# Side-chain changes in a nanobody directed at an AsnC family regulator

The nanobody covered a surface of helices, loops and a short stretch of strand on its target, a bacterial AsnC family transcriptional regulator. Leucines and alanines formed a nonpolar patch there, bordered by polar and charged side chains.

Target sequence: MGSARLGHPVLDDTDQAILASLAGGKGRPTSEIAEAIALTPRATRTRLARLVGRGLVREIGTGPQDPQRRYYLADRGPA

Starting nanobody: QVQLQESGGGLVQAGGSLRLSCAASGTIDNIVYWGWYRQAPGKERELVAGILQRGGTNYADSVKGRFTISRDNAKNTVYLQMNSLKPEDTAVYYCAVILLDWGRGPRIKLYWGQGTQVTVSS

In silico complex, binder last:
């Protein structure tokens, strides 16, 4: 079960599109993901933060302002 | 475990059509996304088309209006109808599924088919 048995987190269309954009295996910065799903970088960061918190996406970087921060599907990316 | 079986690739002249199929079997209850990806030599694998859990579709800009993804839930199969093919569409096409596994906490699982070659001659 996810967070709650009856309340499995629903992945809306945008969340699923983010996951699809990451399936190619390379980590992507927020700007590339935002372009791929046609949202602002701010809206995209908000969604990524939730997906990371749910354990579905990994964030690799050294702080909130790291320009090298990249996102991966949780089962992918550098060790 | 999920197995994906792709079919329908081949050689076709520019302007022609092909229909790819991807049948899924195994533990497939929680698929949240079906996607077609392609990889040309020397290039990164790119998303071509996908179908969301609720049925909405998305497409790469380069294929919009020419390719159509569809799903047959009874057969656990997705299709990619490729019309007006161009030499630039030449690639190995891969089916992929993304599952959520809620067993011991939320996990993403990504499964790939073996790929089917599409070659479009000018």
């Amino acid at each position: 079960m996810g967070s709650a048995r009856l309340g499995h987190p629903v992945l809306d269309d945008t969340d699923q599109a983010i996951l699809a954009s990451l399936a190619g295996g390379k980590g992507r910065p927020t700007s590339e993901i935002a372009e791929a799903i046609a949202l602002t970088p701010r809206a995209t960061r908000t969604r990524l933060a939730r997906l990371v918190g749910r354990g579905l996406v990994r964030e690799i970087g050294t702080g909130p302002q790291d320009p090298q921060r990249r996102y991966y599907l949780a089962d992918r990316g550098p060790a | 475990q999920v197995q994906l079986q792709e079919s329908g690739g081949g050689l076709v002249q520019a302007g022609g059509s092909l229909r790819l199929s991807c049948a899924a079997s195994g533990t497939i209850d929680n698929i949240v996304y079906w996607g077609w990806y392609r990889q040309a030599p020397g290039k990164e694998r790119e998303l071509v088309a996908g179908i969301l859990q609720r049925g909405g579709t998305n497409y790469a800009d380069s294929v919009k209006g020419r390719f159509t993804i569809s799903r047959d839930n009874a057969k656990n199969t997705v299709y990619l109808q490729m019309n007006s093919l161009k030499p630039e569409d030449t690639a190995v096409y891969y089916c992929a599924v993304i599952l959520l596994d809620w067993g011991r906490g939320p996990r993403i699982k990504l499964y790939w088919g073996q790929g089917t070659q599409v070659t479009v001659s000018s």

Structures and effects on binding were both computed, not measured. Residues are numbered sequentially along each chain, not by an antibody scheme. Each candidate was built from, and compared with, the best design so far, called the template.

## 1. W102A and G103V

In the binder's CDR3 loop, Trp102 rested against target Gly2, His8 and Pro9, while Gly103 had no stable contact. Following W102A and G103V, the nanobody was predicted to bind about as strongly as before. Neither new residue held a contact, suggesting that the tryptophan's contacts were dispensable in this setting. The template was kept.

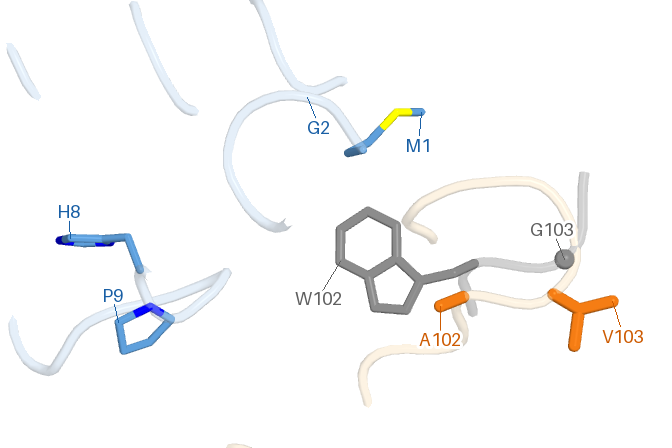
W102A and G103V near target Gly2, His8 and Pro9, with old side chains in gray, new ones in orange and target residues in blue. These views use one predicted model apiece and draw its polar contacts as dashes; the discussion ignores those that don't recur across predictions.

## 2. Q53Y

Gln53 in CDR2 hydrogen-bonded through its backbone to target Gln16. With Q53Y, predicted binding suffered. No reliable pose emerged, so contacts could not explain the loss, although a bulky ring may fit poorly where the backbone approaches the target.

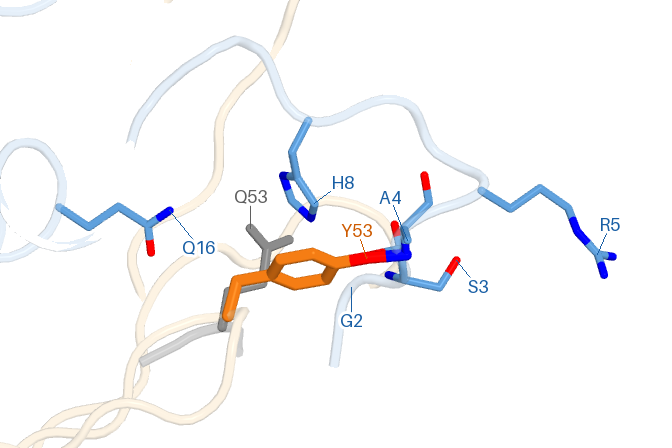
Q53Y with target Gln16, His8 and residues Gly2 to Arg5.

## 3. P106I

Pro106 in CDR3 only grazed target Arg54, Gly55 and Leu56. P106I was computed to be roughly affinity-neutral and was not retained. Ile106 settled against target Leu56, and binder Val32 and Leu47 reached target Gln16 and Ala20, respectively. Binder Leu100 lost its own contact with Leu56, so gains and losses may have cancelled.

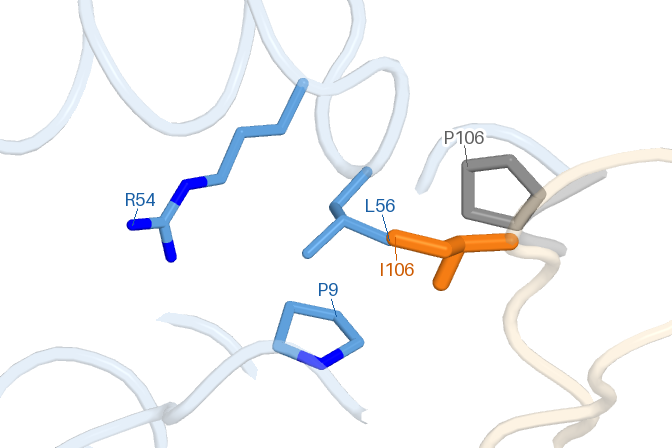
P106I beside target Pro9, Arg54 and Leu56.

## 4. I98L and L100D

Within CDR3, Ile98 lay against target Leu19, and Leu100 against target Leu11 and Leu56. The predicted verdict on I98L with L100D was a large loss. The nanobody could not be placed with confidence. Burying a carboxylate among leucines was a plausible cause, but the altered branching at position 98 could also have contributed.

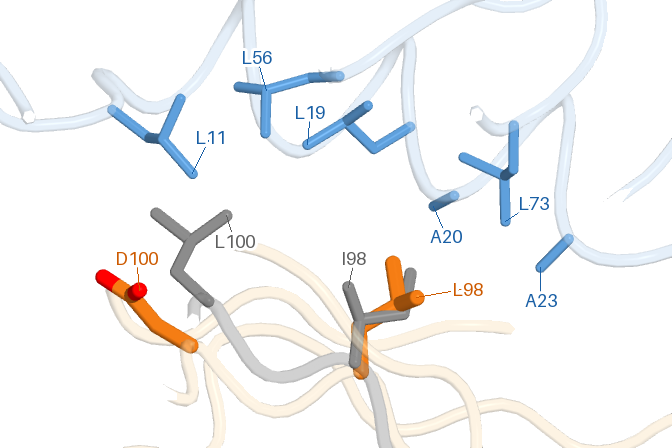
I98L and L100D among target Leu11, Leu19, Leu56 and Leu73.

## 5. G103V and I108N

Binder Gly103 had no lasting contact, whereas Ile108 in the same loop touched target Leu19, Leu56 and Leu73. After G103V and I108N, the nanobody was expected to bind far more weakly, and its pose was uncertain. Since G103V had been tolerated in candidate 1, a polar amide facing the leucines was the likelier cause, though it was not tested alone.

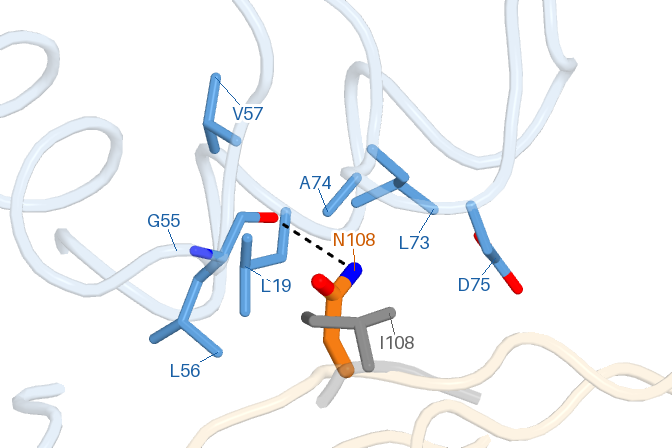
I108N with target Leu19, Leu56 and Leu73.

## 6. R54H

The binder's Arg54, in CDR2, brushed the target from Val10 to Asp13. Modelled binding was essentially unaffected by R54H, and the template stayed. His54 remained in marginal contact with target Asp13, while binder Gln53 added a hydrogen bond to target Gln16. Arginine itself did not appear necessary here.

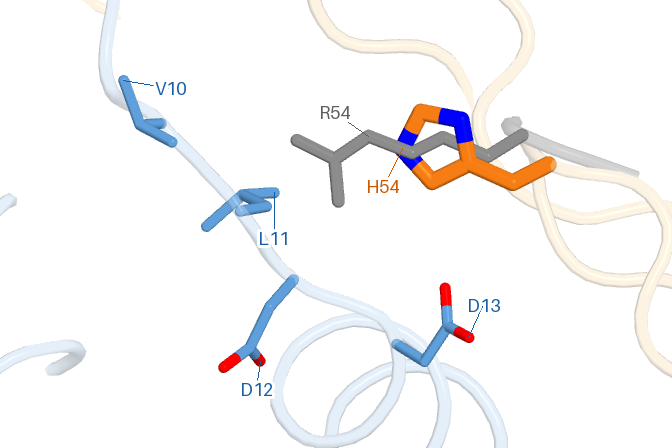
R54H alongside target Val10, Leu11, Asp12 and Asp13.

## 7. W102F and L110M

In CDR3, Trp102 contacted target Gly2, His8 and Pro9, and Leu110 contacted target Ala23, Leu73 and Arg76. W102F with L110M was predicted to be strongly affinity-reducing. No dependable pose was obtained. The earlier tolerance of alanine at 102 hinted that flexible methionine was a poor substitute for branched leucine, but the two effects were not separated.

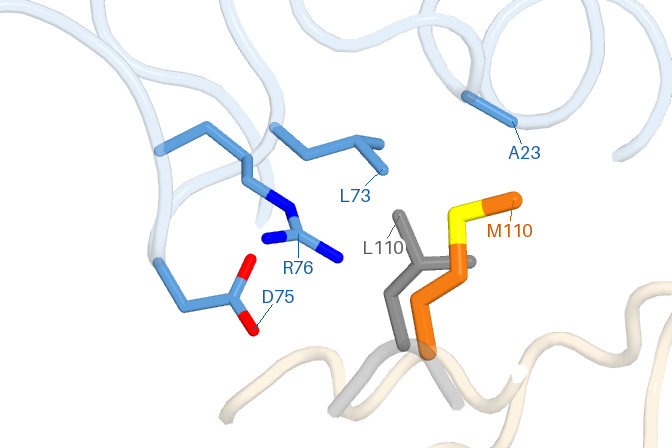
L110M near target Ala23, Leu73, Asp75 and Arg76.

## 8. R107Y

Arg107 in CDR3 made only glancing contact with target Leu56. Evaluation of R107Y returned a large predicted gain, and this candidate became the template. Tyr107 lay against target Gly55 and Leu56. Binder Val32, Trp102 and Pro106 gained contacts with target Gln16, Leu56 and Asp75, respectively, while binder Leu110 lost target Arg76. A flat ring probably suited the exposed backbone around the glycine better than a flexible, charged chain did.

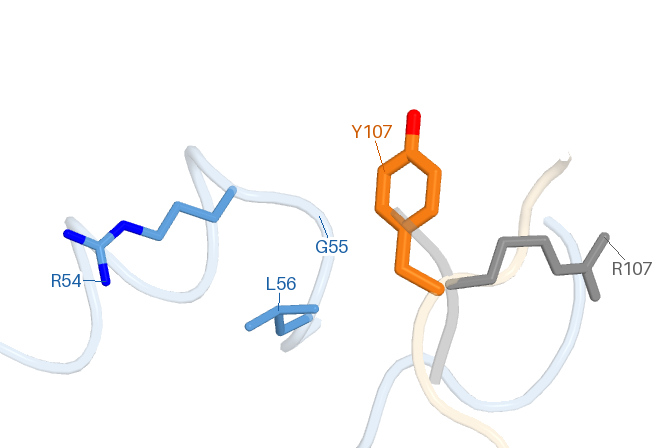
R107Y beside target Arg54, Gly55 and Leu56.

## 9. P106I and I108V

In the new template, binder Pro106 touched target Asp75 and Arg76, and binder Ile108 touched target Leu56, Leu73 and Asp75. Following P106I and I108V, the nanobody was predicted to bind much more weakly.

The pose shifted, with Ile106 meeting target Pro9 and Leu56. Val108 contacted target Leu56, Leu73 and Ala74 and formed a backbone-to-backbone hydrogen bond with Arg76. Binder Trp102 and Tyr107 both left target Leu56, and the tyrosine reached Arg76. This rearrangement of CDR3 contacts may have cost more than the new bond supplied.

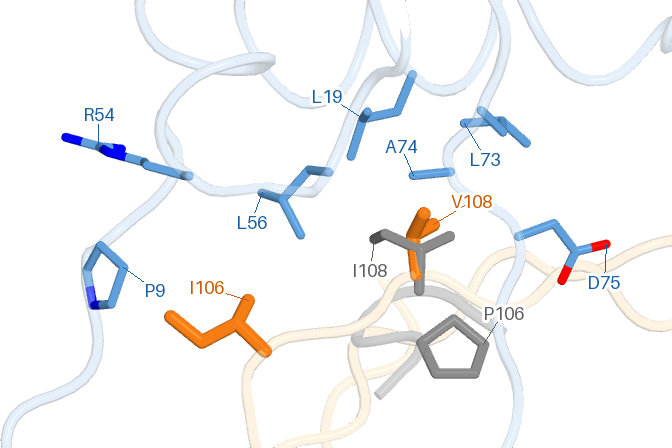
P106I and I108V with target Pro9, Leu56, Leu73, Ala74 and Asp75.

## 10. N30W

Asn30 in CDR1 scarcely reached target Ser3. With N30W, computed binding suffered badly. Trp30 lay against target His8, but the pose moved: binder Pro106 lost target Asp75 and Arg76, and binder Tyr107 exchanged target Leu56 for Arg76. Accommodating a large ring at the rim apparently disturbed CDR3.

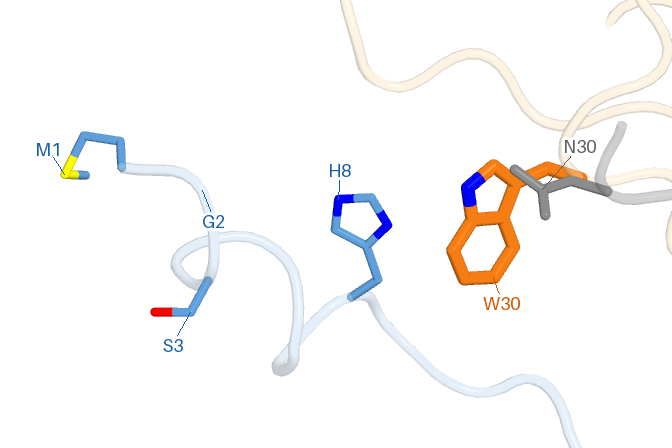
N30W near target Met1, Gly2, Ser3 and His8.

## 11. N58K and I108V

Asn58 in CDR2 lightly touched target Ala17, while Ile108 in CDR3 sat against target Leu56, Leu73 and Asp75. N58K with I108V was predicted to be affinity-enhancing, and both changes entered the template.

Lys58 hydrogen-bonded to the backbone of target Ala36, and Val108 contacted target Leu56, Ala74 and Asp75. Binder Leu52 gained target Ala17, and binder Arg54 closed in on target Asp13. In exchange, binder Tyr37 lost target Ala20 and Ala23, and binder Tyr107 lost target Leu56. Lysine's reach may have helped anchor CDR2 while valine kept position 108 nonpolar, but neither change could be credited alone.

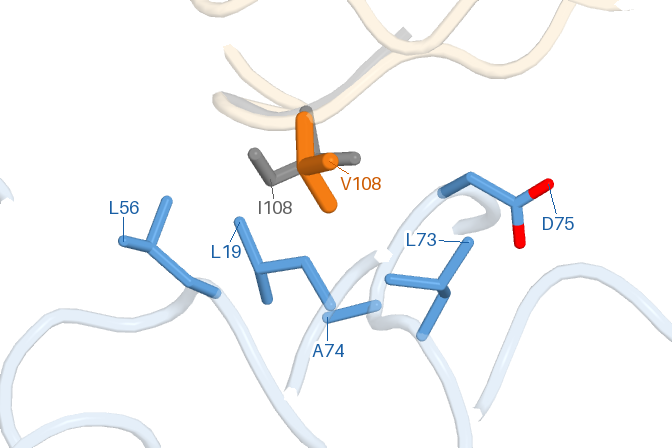
I108V among target Leu19, Leu56, Leu73, Ala74 and Asp75.

## 12. R54E

Binder Arg54 now rested on target Asp13. The computed verdict on R54E was a large loss. Glu54 still touched that aspartate, bringing two negative charges together, and repulsion was the likely cause. Binder Leu52, Trp102 and Val108 also lost target Asp13, Leu56 and Asp75, respectively.

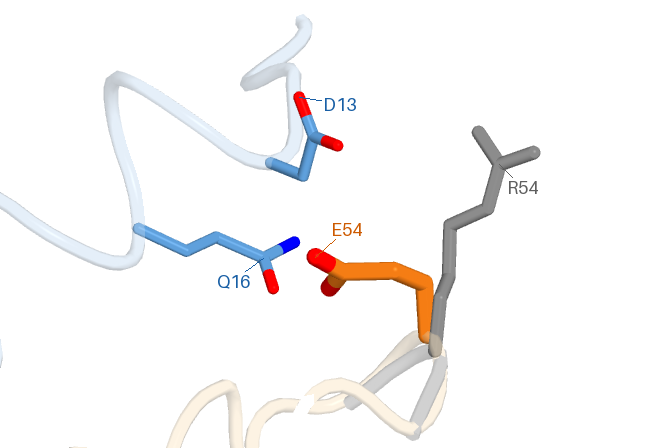
R54E beside target Asp13 and Gln16.

## 13. R54N and K109S

Binder Arg54 contacted target Asp13, and Lys109 in CDR3 skimmed target Asp75. After R54N and K109S, the nanobody was expected to bind more weakly. Asn54 hydrogen-bonded to target Asp13 and the backbone of binder Leu110 to target Asp75, but Ser109 stayed peripheral and binder Leu52 lost Asp13. Removing two positive charges near aspartates may have outweighed the added bonds.

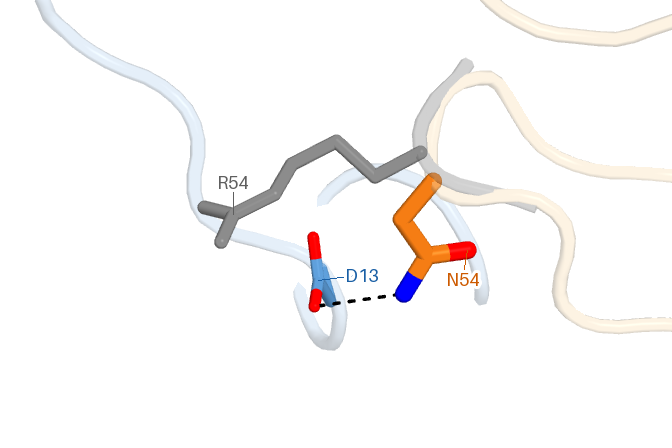
R54N next to target Asp13.

## 14. Y33W and P106I

Tyr33 in CDR1 covered target Ala20, and binder Pro106 touched target Asp75. With Y33W and P106I, modelled binding declined. Trp33 kept the alanine contact, while Ile106 met target Pro9 and Leu56. Binder Val108 and Leu110 gained backbone hydrogen bonds, yet Trp102 lost target Leu56 and Val108 lost target Asp75. Either the larger ring or the altered CDR3 packing could have been responsible.

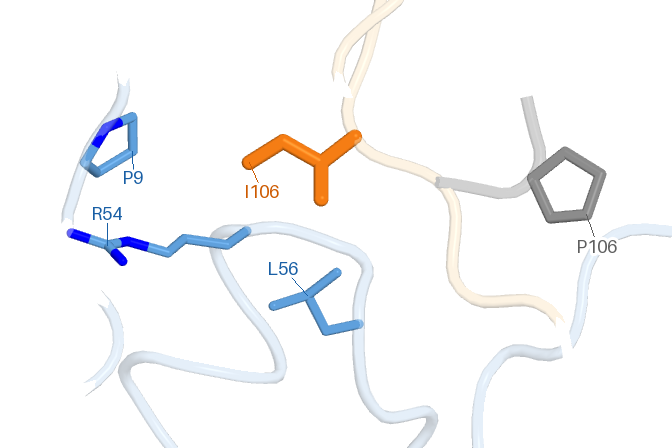
P106I near target Pro9, Arg54 and Leu56, with the old binder laid onto the new pose.

## 15. Q53S and P106I

Binder Gln53 hydrogen-bonded to target Gln16 through both backbone and side chain, and binder Pro106 met target Asp75. Q53S with P106I was computed to be affinity-reducing. Ser53 preserved that bonding, and binder Arg54 gained a salt bridge to target Asp13, although binder Leu52 lost contact there. Ile106 again met target Pro9 and Leu56, with the same losses at binder Trp102 and Val108 as in candidate 14. The recurrence suggested, without proving, that proline better supported this loop once Tyr107 was present.

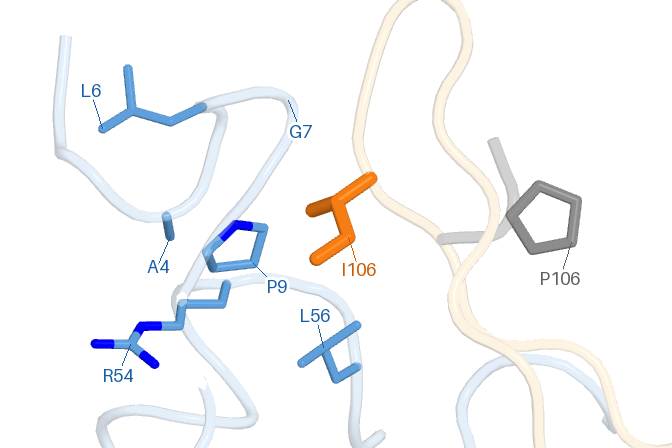
P106I with target Pro9, Arg54 and Leu56, the old binder being superimposed on the new pose.

## 16. Y33R

Binder Tyr33 lay over Ala20 on a target helix. Y33R was judged a large predicted loss. No trustworthy pose remained to explain it, but a charged, flexible chain would plausibly cover a small nonpolar residue less well than a ring.

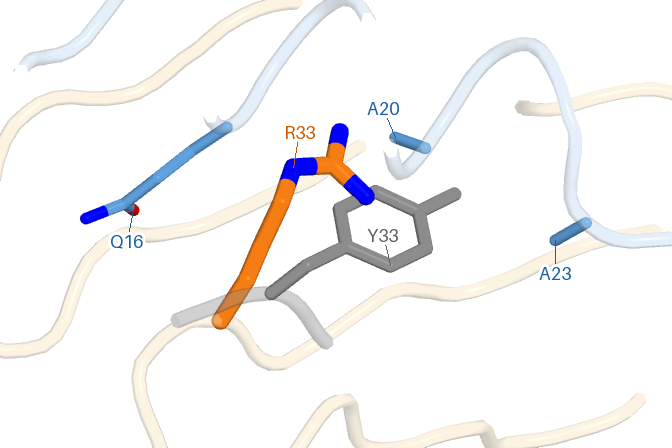
Y33R near target Gln16, Ala20 and Ala23.

## The final design and what the target favors

Candidate 11 was the best design overall. It carried N58K, R107Y and I108V, had a confidently modelled interface, and was predicted to bind far better than the starting nanobody.

Final sequence: QVQLQESGGGLVQAGGSLRLSCAASGTIDNIVYWGWYRQAPGKERELVAGILQRGGTKYADSVKGRFTISRDNAKNTVYLQMNSLKPEDTAVYYCAVILLDWGRGPYVKLYWGQGTQVTVSS

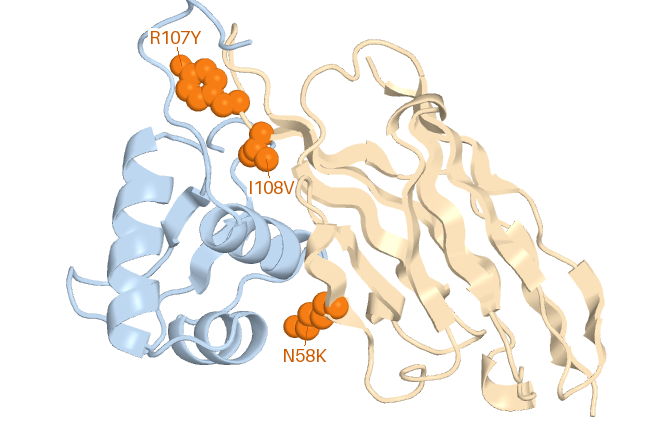
The final complex, with the target in pale blue, the binder in pale orange and side chains that differ from the start as orange spheres.

The predictions favored branched, nonpolar side chains at binder positions 98, 100, 108 and 110, covering target Leu11, Leu19, Leu56 and Leu73. They also favored tyrosine at 33 over target Ala20 and, most clearly, at 107 over target Gly55, preferably preceded by proline. Around this core, binder Leu52 and Gln53 engaged target Gln16, and framework Glu44 paired with target Lys26. Binder Lys58, favored together with Val108, reached the backbone of target Ala36.

The predictions disfavored a negative charge at binder position 54 opposite target Asp13, arginine at 33, tryptophan at 30 and tyrosine at 53. Paired changes argued more tentatively against polar residues at 100 or 108, methionine at 110, and removing positive charges near the target's aspartates. Added hydrogen bonds did not ensure a predicted gain, so the safer course was to preserve nonpolar coverage of the leucine patch.